Interviewer: What is the target, and where does the binder sit?

Designer: It is a DUF4129 domain-containing protein from Amycolatopsis. The binder, a nanobody, sits on a mostly helical patch where leucines lie among charged side chains. All structures and binding effects here are computed, so they are plausible guesses rather than measurements.

Interviewer: The target sequence is: MAYVAVCAGPLVGFWLASKLPRLADALVDHYRSRRPVPEGPPIERIAADLRRVRLALERIPPRAPALRRRATEQAYDALLAQACRAVGEPQWLDTVPEGLEHEAERLRVEESLHRCGILR

The starting nanobody, numbered sequentially rather than by an antibody scheme, is: QVQLVESGGGSVQAGGSLRLSCAASGNTSRIVLMGWFRQAPGKEREGVAALRTDNGRTYYADSVKGRFTVSLDNAKNTVYLQMNSLKPEDTALYYCAAILRGDYPSSSPGRGWFYWGQGTQVTVSA

Predicted complex (target, then binder):
Amino acid sequence: MAYVAVCAGPLVGFWLASKLPRLADALVDHYRSRRPVPEGPPIERIAADLRRVRLALERIPPRAPALRRRATEQAYDALLAQACRAVGEPQWLDTVPEGLEHEAERLRVEESLHRCGILR
Amino acid sequence: QVQLVESGGGSVQAGGSLRLSCAASGNTSRIVLMGWFRQAPGKEREGVAALRTDNGRTYYADSVKGRFTVSLDNAKNTVYLQMNSLKPEDTALYYCAAILRGDYPSSSPGRGWFYWGQGTQVTVSA
Repeated sequence: MAYVAVCAGPLVGFWLASKLPRLADALVDHYRSRRPVPEGPPIERIAADLRRVRLALERIPPRAPALRRRATEQAYDALLAQACRAVGEPQWLDTVPEGLEHEAERLRVEESLHRCGILR
Repeated sequence: QVQLVESGGGSVQAGGSLRLSCAASGNTSRIVLMGWFRQAPGKEREGVAALRTDNGRTYYADSVKGRFTVSLDNAKNTVYLQMNSLKPEDTALYYCAAILRGDYPSSSPGRGWFYWGQGTQVTVSA
């Protein structure tokens, strides 16, 4: 519980609101010019984070508060979008309104990243 | 191709219940999302509830959360919408919708990704 609360605090501190819009894109300020980002392999880190968060989503008990699921889904979507940017795949998770269209886009992105070898 | 046939619509008094059914036929093994949209007169079609067939996860619009329940009978390829505590604002034409794996016709997500039924009317009187 303490580990989850510490890690979930930044996520629940509202992922974008607590860190302003930079949390999901913290490593990325190059969307305009596509300059190479210096440093190690960000896609390997993104893929590892995706696996961890997907497992966390699977482990949320059915009785857990809706806020916990929602926050974990938002973190997952942010990682999905980050992975898409890293590999050059299109995504609309941040523009599609919440609802069935959003669920459909998540499914499409998962399928796209699976084809790219990022998700298993 | 998949065909979707809705049933179970009708008229009911406020506070009442209805159960909608949507039977799928055709290429049903590829269905990855099934759900329900509704459209009231003069309004845009809105998503109501859906279920992912791969993991059973559900989505509900805020306006129906706690009152509506979506469920799936895989053996019959049929999705249900149990609607309880109905309100006059729930009056609408209810459409079944489905997405098939790999059928994402173009760029941004939209209504063109969904296969649609013809709709079933739900009327809730005060």

In the binder's CDR3, Ile99 touches target Ala104, Arg101 grazes Glu111, and Pro109 rests on Trp92 and Val96. Is I99V with R101V and P109L an upgrade?

Designer: No, a predicted downgrade, with no reliable placement on the target. Losing proline's rigid ring may loosen the loop, but the three effects cannot be separated.

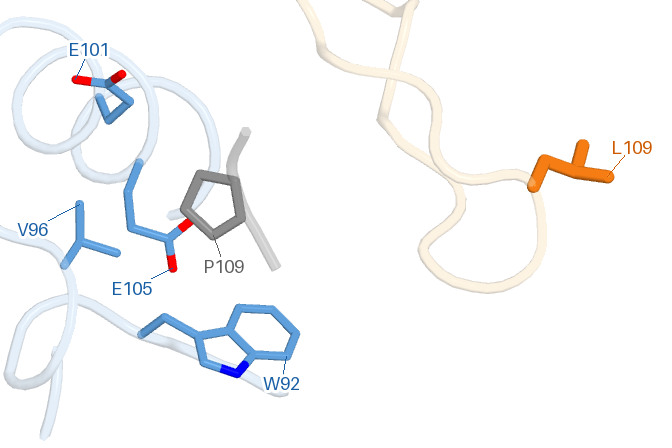
P109L overlaid on the earlier pose near target Trp92 and Val96, with the old side chain gray, the new orange and the target blue. Only one of the repeated predictions is pictured each time, with dashes for its possible hydrogen bonds; the description keeps to bonds found in a majority of the models.

Interviewer: Binder Leu33 and Arg52 touch target Leu107, Arg52 pairs with Glu110, and Gly102 grazes Glu111. Is the variant with L33S, R52T and G102I expected to bind less well than the running best?

Designer: Yes, much weaker binding is predicted, and the pose is uncertain. The shorter polar side chains probably uncover target Leu107 and give up the salt bridge.

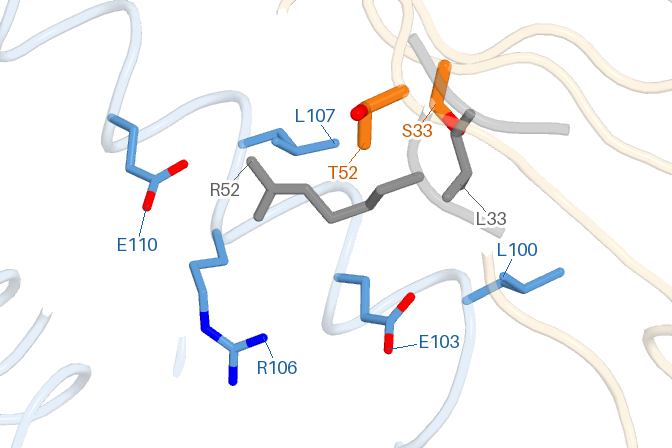
R52T and L33S near target Leu107 and Glu110.

Interviewer: Binder Arg57 lies near target Arg69, Tyr104 touches Arg108 and hydrogen-bonds to Glu111, and Ser107 and Ser108 border Trp92. Would you keep or drop R57Q, Y104V, S107F and S108A?

Designer: Drop them; predicted binding suffers. No trustworthy pose emerges, so contacts cannot explain why.

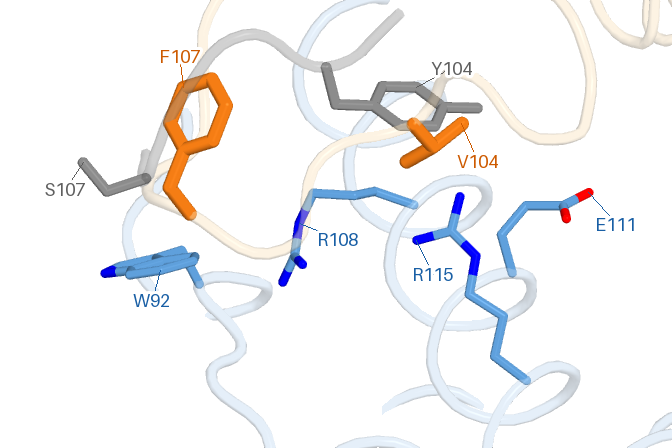
Y104V and S107F near target Trp92, Arg108 and Glu111.

Interviewer: Binder Tyr59, in CDR2, lies against target Gly99, Leu100 and Glu103. Is Y59I expected to increase affinity?

Designer: No, little change is expected. Isoleucine touches the same residues, suggesting the aromatic ring is dispensable. The starting design remains the running best.

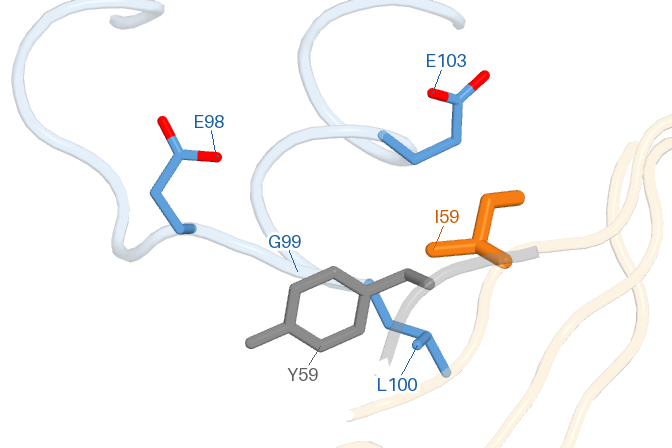
Y59I beside target Gly99, Leu100 and Glu103.

Interviewer: Binder Trp113 covers target Ala104, Glu105 and Arg108. What does W113Y do alongside R52Y and Y104V, which replace the partners of target Glu110 and Glu111?

Designer: The set strengthens predicted binding and becomes the running best. Binder Tyr113 keeps the packing and adds hydrogen bonds to target Glu105 and Arg108. Tyr52 touches target Leu107 and hydrogen-bonds to Glu103, while Val104 has no stable contact. Tyrosine's ring and hydroxyl may suit this mixed greasy and charged surface, though no mutation is isolated.

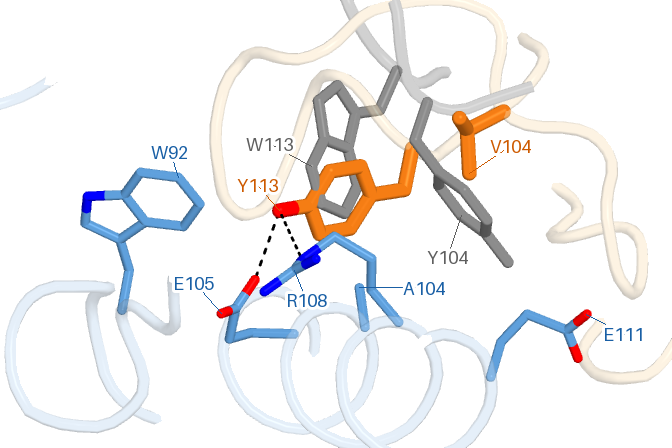
W113Y and Y104V near target Glu105, Arg108 and Glu111.

Interviewer: Binder Val32, in CDR1, just brushes target Leu107. Is V32E an upgrade?

Designer: No, a large predicted downgrade, leaving no dependable pose. A carboxylate is probably costly to bury beside leucine, and the site's glutamates may repel it.

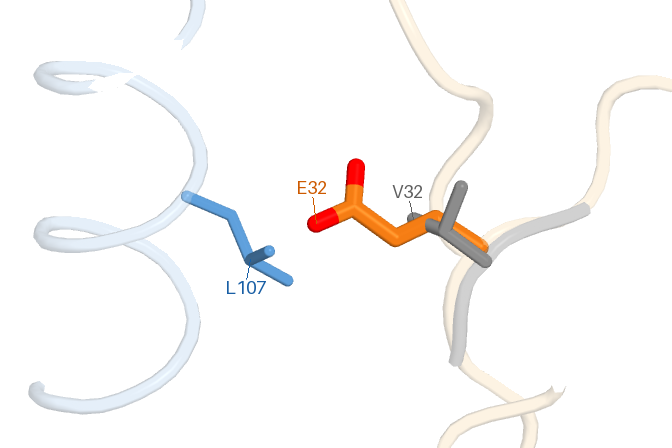
V32E overlaid on the earlier pose beside target Leu107.

Interviewer: Binder Tyr59 meets target Gly99 and Leu100, Ile99 meets Ala104, and Gly110 skims Val96, Glu101 and Ala104. Is the design with Y59M, I99L and G110K predicted to bind less well than the running best?

Designer: Yes, weaker binding is expected. Met59 touches target Glu103 instead, Leu99 also reaches Leu107, and Lys110 finds no steady partner. Binder Leu33 loses target Leu107, so disturbed packing on the two target leucines may be responsible.

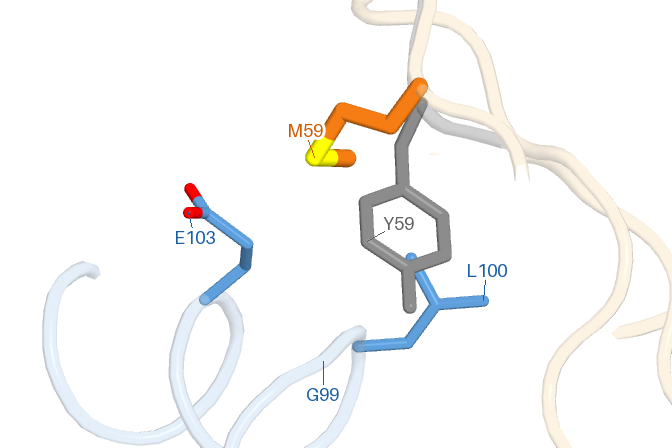
Y59M near target Gly99, Leu100 and Glu103.

Interviewer: Binder Pro105, in CDR3, has no lasting target contact. Would you keep or drop P105A?

Designer: Keep it; modelled binding improves, making this the running best. Ala105 touches target Glu111 and Arg115, and neighbouring binder Val104 now reaches target Arg108 and Glu111. Releasing proline's backbone constraint plausibly lets the loop settle against the helix.

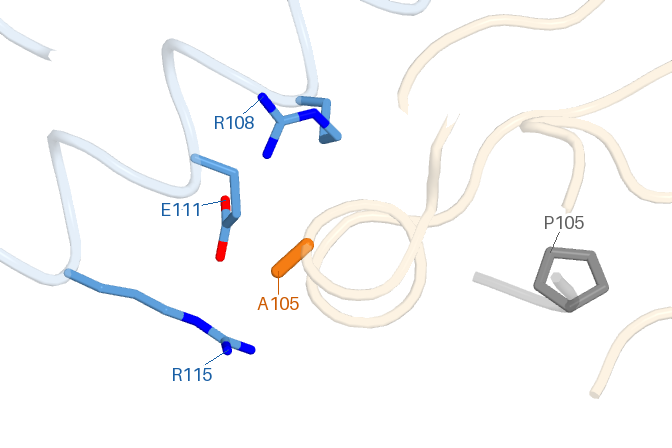
P105A near target Glu111 and Arg115, with the old binder overlaid on the new pose.

Interviewer: Binder Ala50 touches target Leu100, Ser108 touches Trp92, and Pro109 touches Trp92 and Val96. Are A50V, S108Y and P109L expected to increase affinity?

Designer: No, a large decrease is expected. The nanobody docks differently, with Val50 on target Trp92, Tyr108 on target Leu57 and Arg106, and Leu109 on target Glu58. All three side chains grow, so they may not fit the original arrangement.

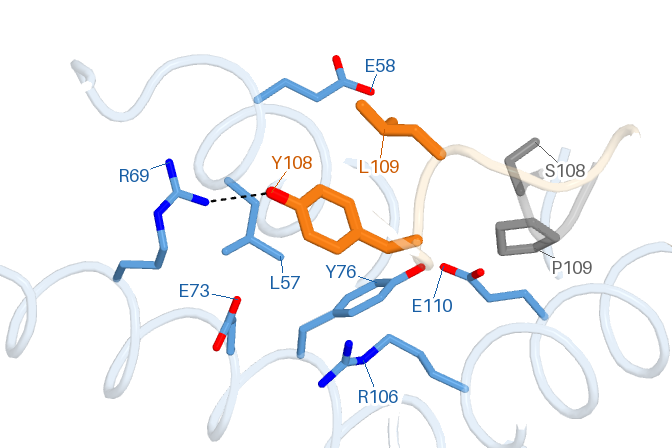
S108Y and P109L near target Leu57, Glu58 and Arg106, with the old binder overlaid on the new pose.

Interviewer: Take those same Ala50 and Pro109 contacts, plus binder Tyr113, bonded to target Glu105, and Phe114, against target Leu100 and Ala104. What do A50G, P109E, Y113F and F114P do?

Designer: They weaken computed binding. Gly50 and Glu109 only graze the target, and Pro114 loses steady contact. Phe113 touches target Leu100 and Ala104 but has no hydroxyl for Glu105. Several losses probably add up.

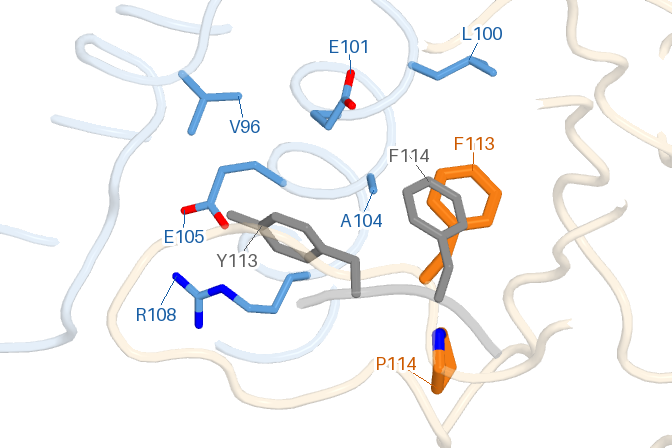
Y113F and F114P near target Leu100, Ala104 and Glu105.

Interviewer: Binder Tyr59 touches target Gly99 and Leu100, and Ile99 touches Ala104 and Leu107, while binder Asp54 and Gly110 lack steady partners. Is D54S with Y59I, I99V and G110K an upgrade?

Designer: Yes, a predicted upgrade, and the new running best. Ile59 meets target Leu100 and Glu103, Val99 makes only light contact, and Ser54 and Lys110 stay free. Binder Arg57 gains contact with target Arg69, and Phe114 with Glu101. Y59I alone is neutral in the starting design, so the cause is unclear; a more positive binder may suit this glutamate-rich site.

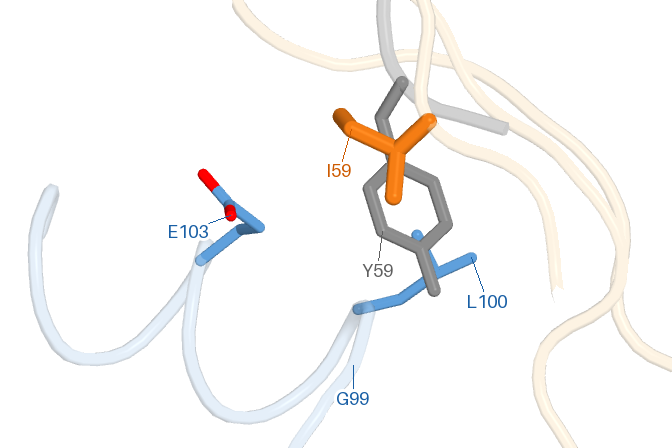
Y59I beside target Gly99, Leu100 and Glu103.

Interviewer: Binder Tyr113 now contacts target Val96, Ala104, Glu105 and Arg108. Is the Y113E variant expected to bind less well than the running best?

Designer: Yes, far weaker binding is predicted. Glu113 holds no contact, the pose shifts, and binder Ser108 and Pro109 leave target Trp92. Glutamate lacks the ring's packing surface and is probably repelled by target Glu105.

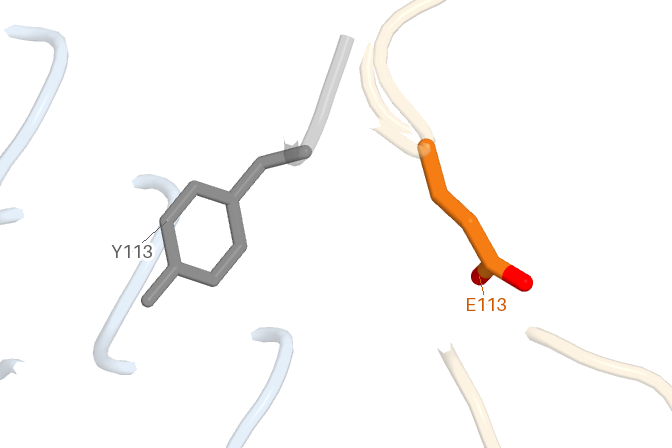
Y113E, with the old binder overlaid on the new pose and no target residue close enough to draw.

Interviewer: Binder Pro109, Tyr113 and Phe114 together cover the target from Trp92 and Val96 across to Leu100 and Ala104. Would you keep or drop P109R, Y113L and F114I?

Designer: Drop them; predicted binding suffers badly, and no convincing pose remains. Removing all three rings likely costs both loop shape and packing.

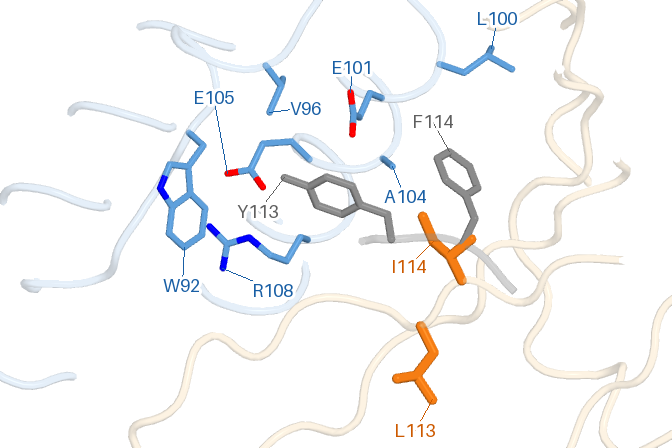
Y113L and F114I overlaid on the earlier pose near target Leu100, Ala104 and Glu105.

Interviewer: Binder Leu33 touches target Leu107, Ile59 touches Leu100 and Glu103, and Phe114 touches Leu100, Glu101 and Ala104. Are L33I, I59F and F114Y expected to increase affinity?

Designer: No, a decrease is expected. Ile33 adds target Glu103, Phe59 trades it for Gly99, and Tyr114 hydrogen-bonds to the backbone of target Leu100. However, binder Tyr52 loses target Leu107 and Arg57 loses Arg69, which may outweigh the gains.

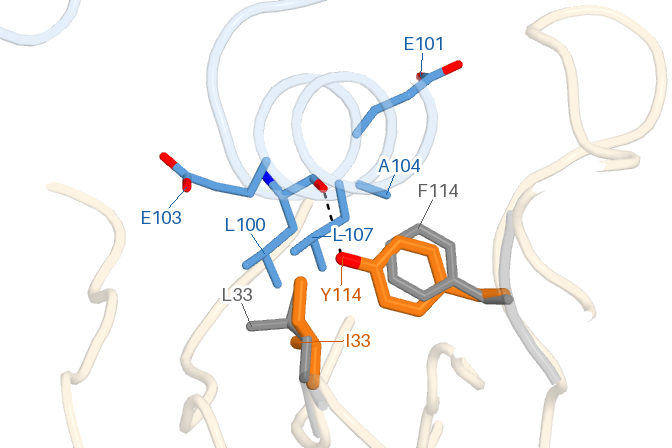
F114Y and L33I near target Leu100, Glu103 and Leu107.

Interviewer: Binder Ile59 sits on target Leu100 and Glu103, Val104 meets Arg108, and Tyr113 bonds to Glu105. What does restoring the originals with I59Y, V104Y and Y113W do?

Designer: It weakens modelled binding. Tyr59 touches target Gly99 and Leu100, Tyr104 bonds to the backbone of Leu107, and Trp113 keeps the Glu105 bond. Yet binder Val32 loses target Leu107 and Arg57 loses Arg69, so the added bulk may hold the other loops away.

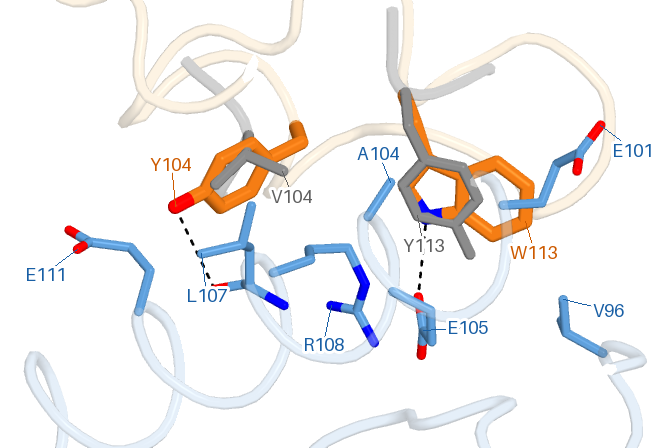
Y113W and V104Y near target Glu105, Leu107 and Arg108.

Interviewer: Which design comes out best overall?

Designer: The one carrying R52Y, D54S, Y59I, I99V, Y104V, P105A, G110K and W113Y. It is predicted to bind far better than the start, with a confidently modelled interface.

Its sequence is: QVQLVESGGGSVQAGGSLRLSCAASGNTSRIVLMGWFRQAPGKEREGVAALYTSNGRTIYADSVKGRFTVSLDNAKNTVYLQMNSLKPEDTALYYCAAVLRGDVASSSPKRGYFYWGQGTQVTVSA

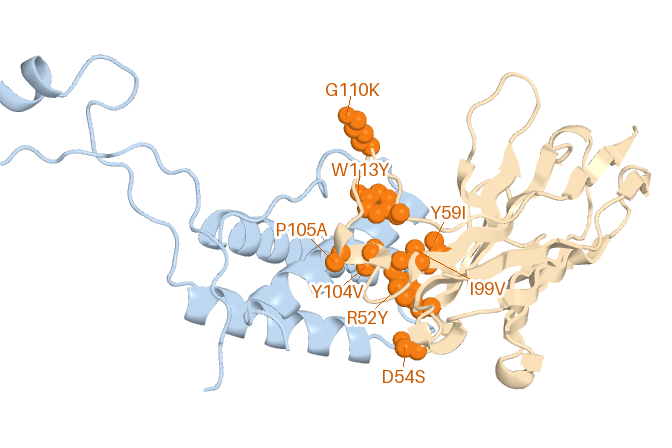
The final complex, with the target pale blue, the binder pale orange and the changed side chains as orange spheres.

Interviewer: What does this target want from a binder?

Designer: The predictions favor hydrophobic cover for two target leucines: binder Val32, Leu33 and Tyr52 on Leu107, and binder Phe37, Ala50, Ile59 and Phe114 on Leu100. In CDR3, they favor tyrosine at 113, packing and hydrogen-bonding to target Glu105, and compact residues at 104 and 105. Binder Ser108 and Pro109 seem worth preserving against target Trp92, though that evidence comes from combined mutations.

They disfavor glutamate at binder positions 32 and 113 and, less certainly, extra bulk at 50, 108 and 109, or new contacts that come at the cost of existing packing on target Leu107.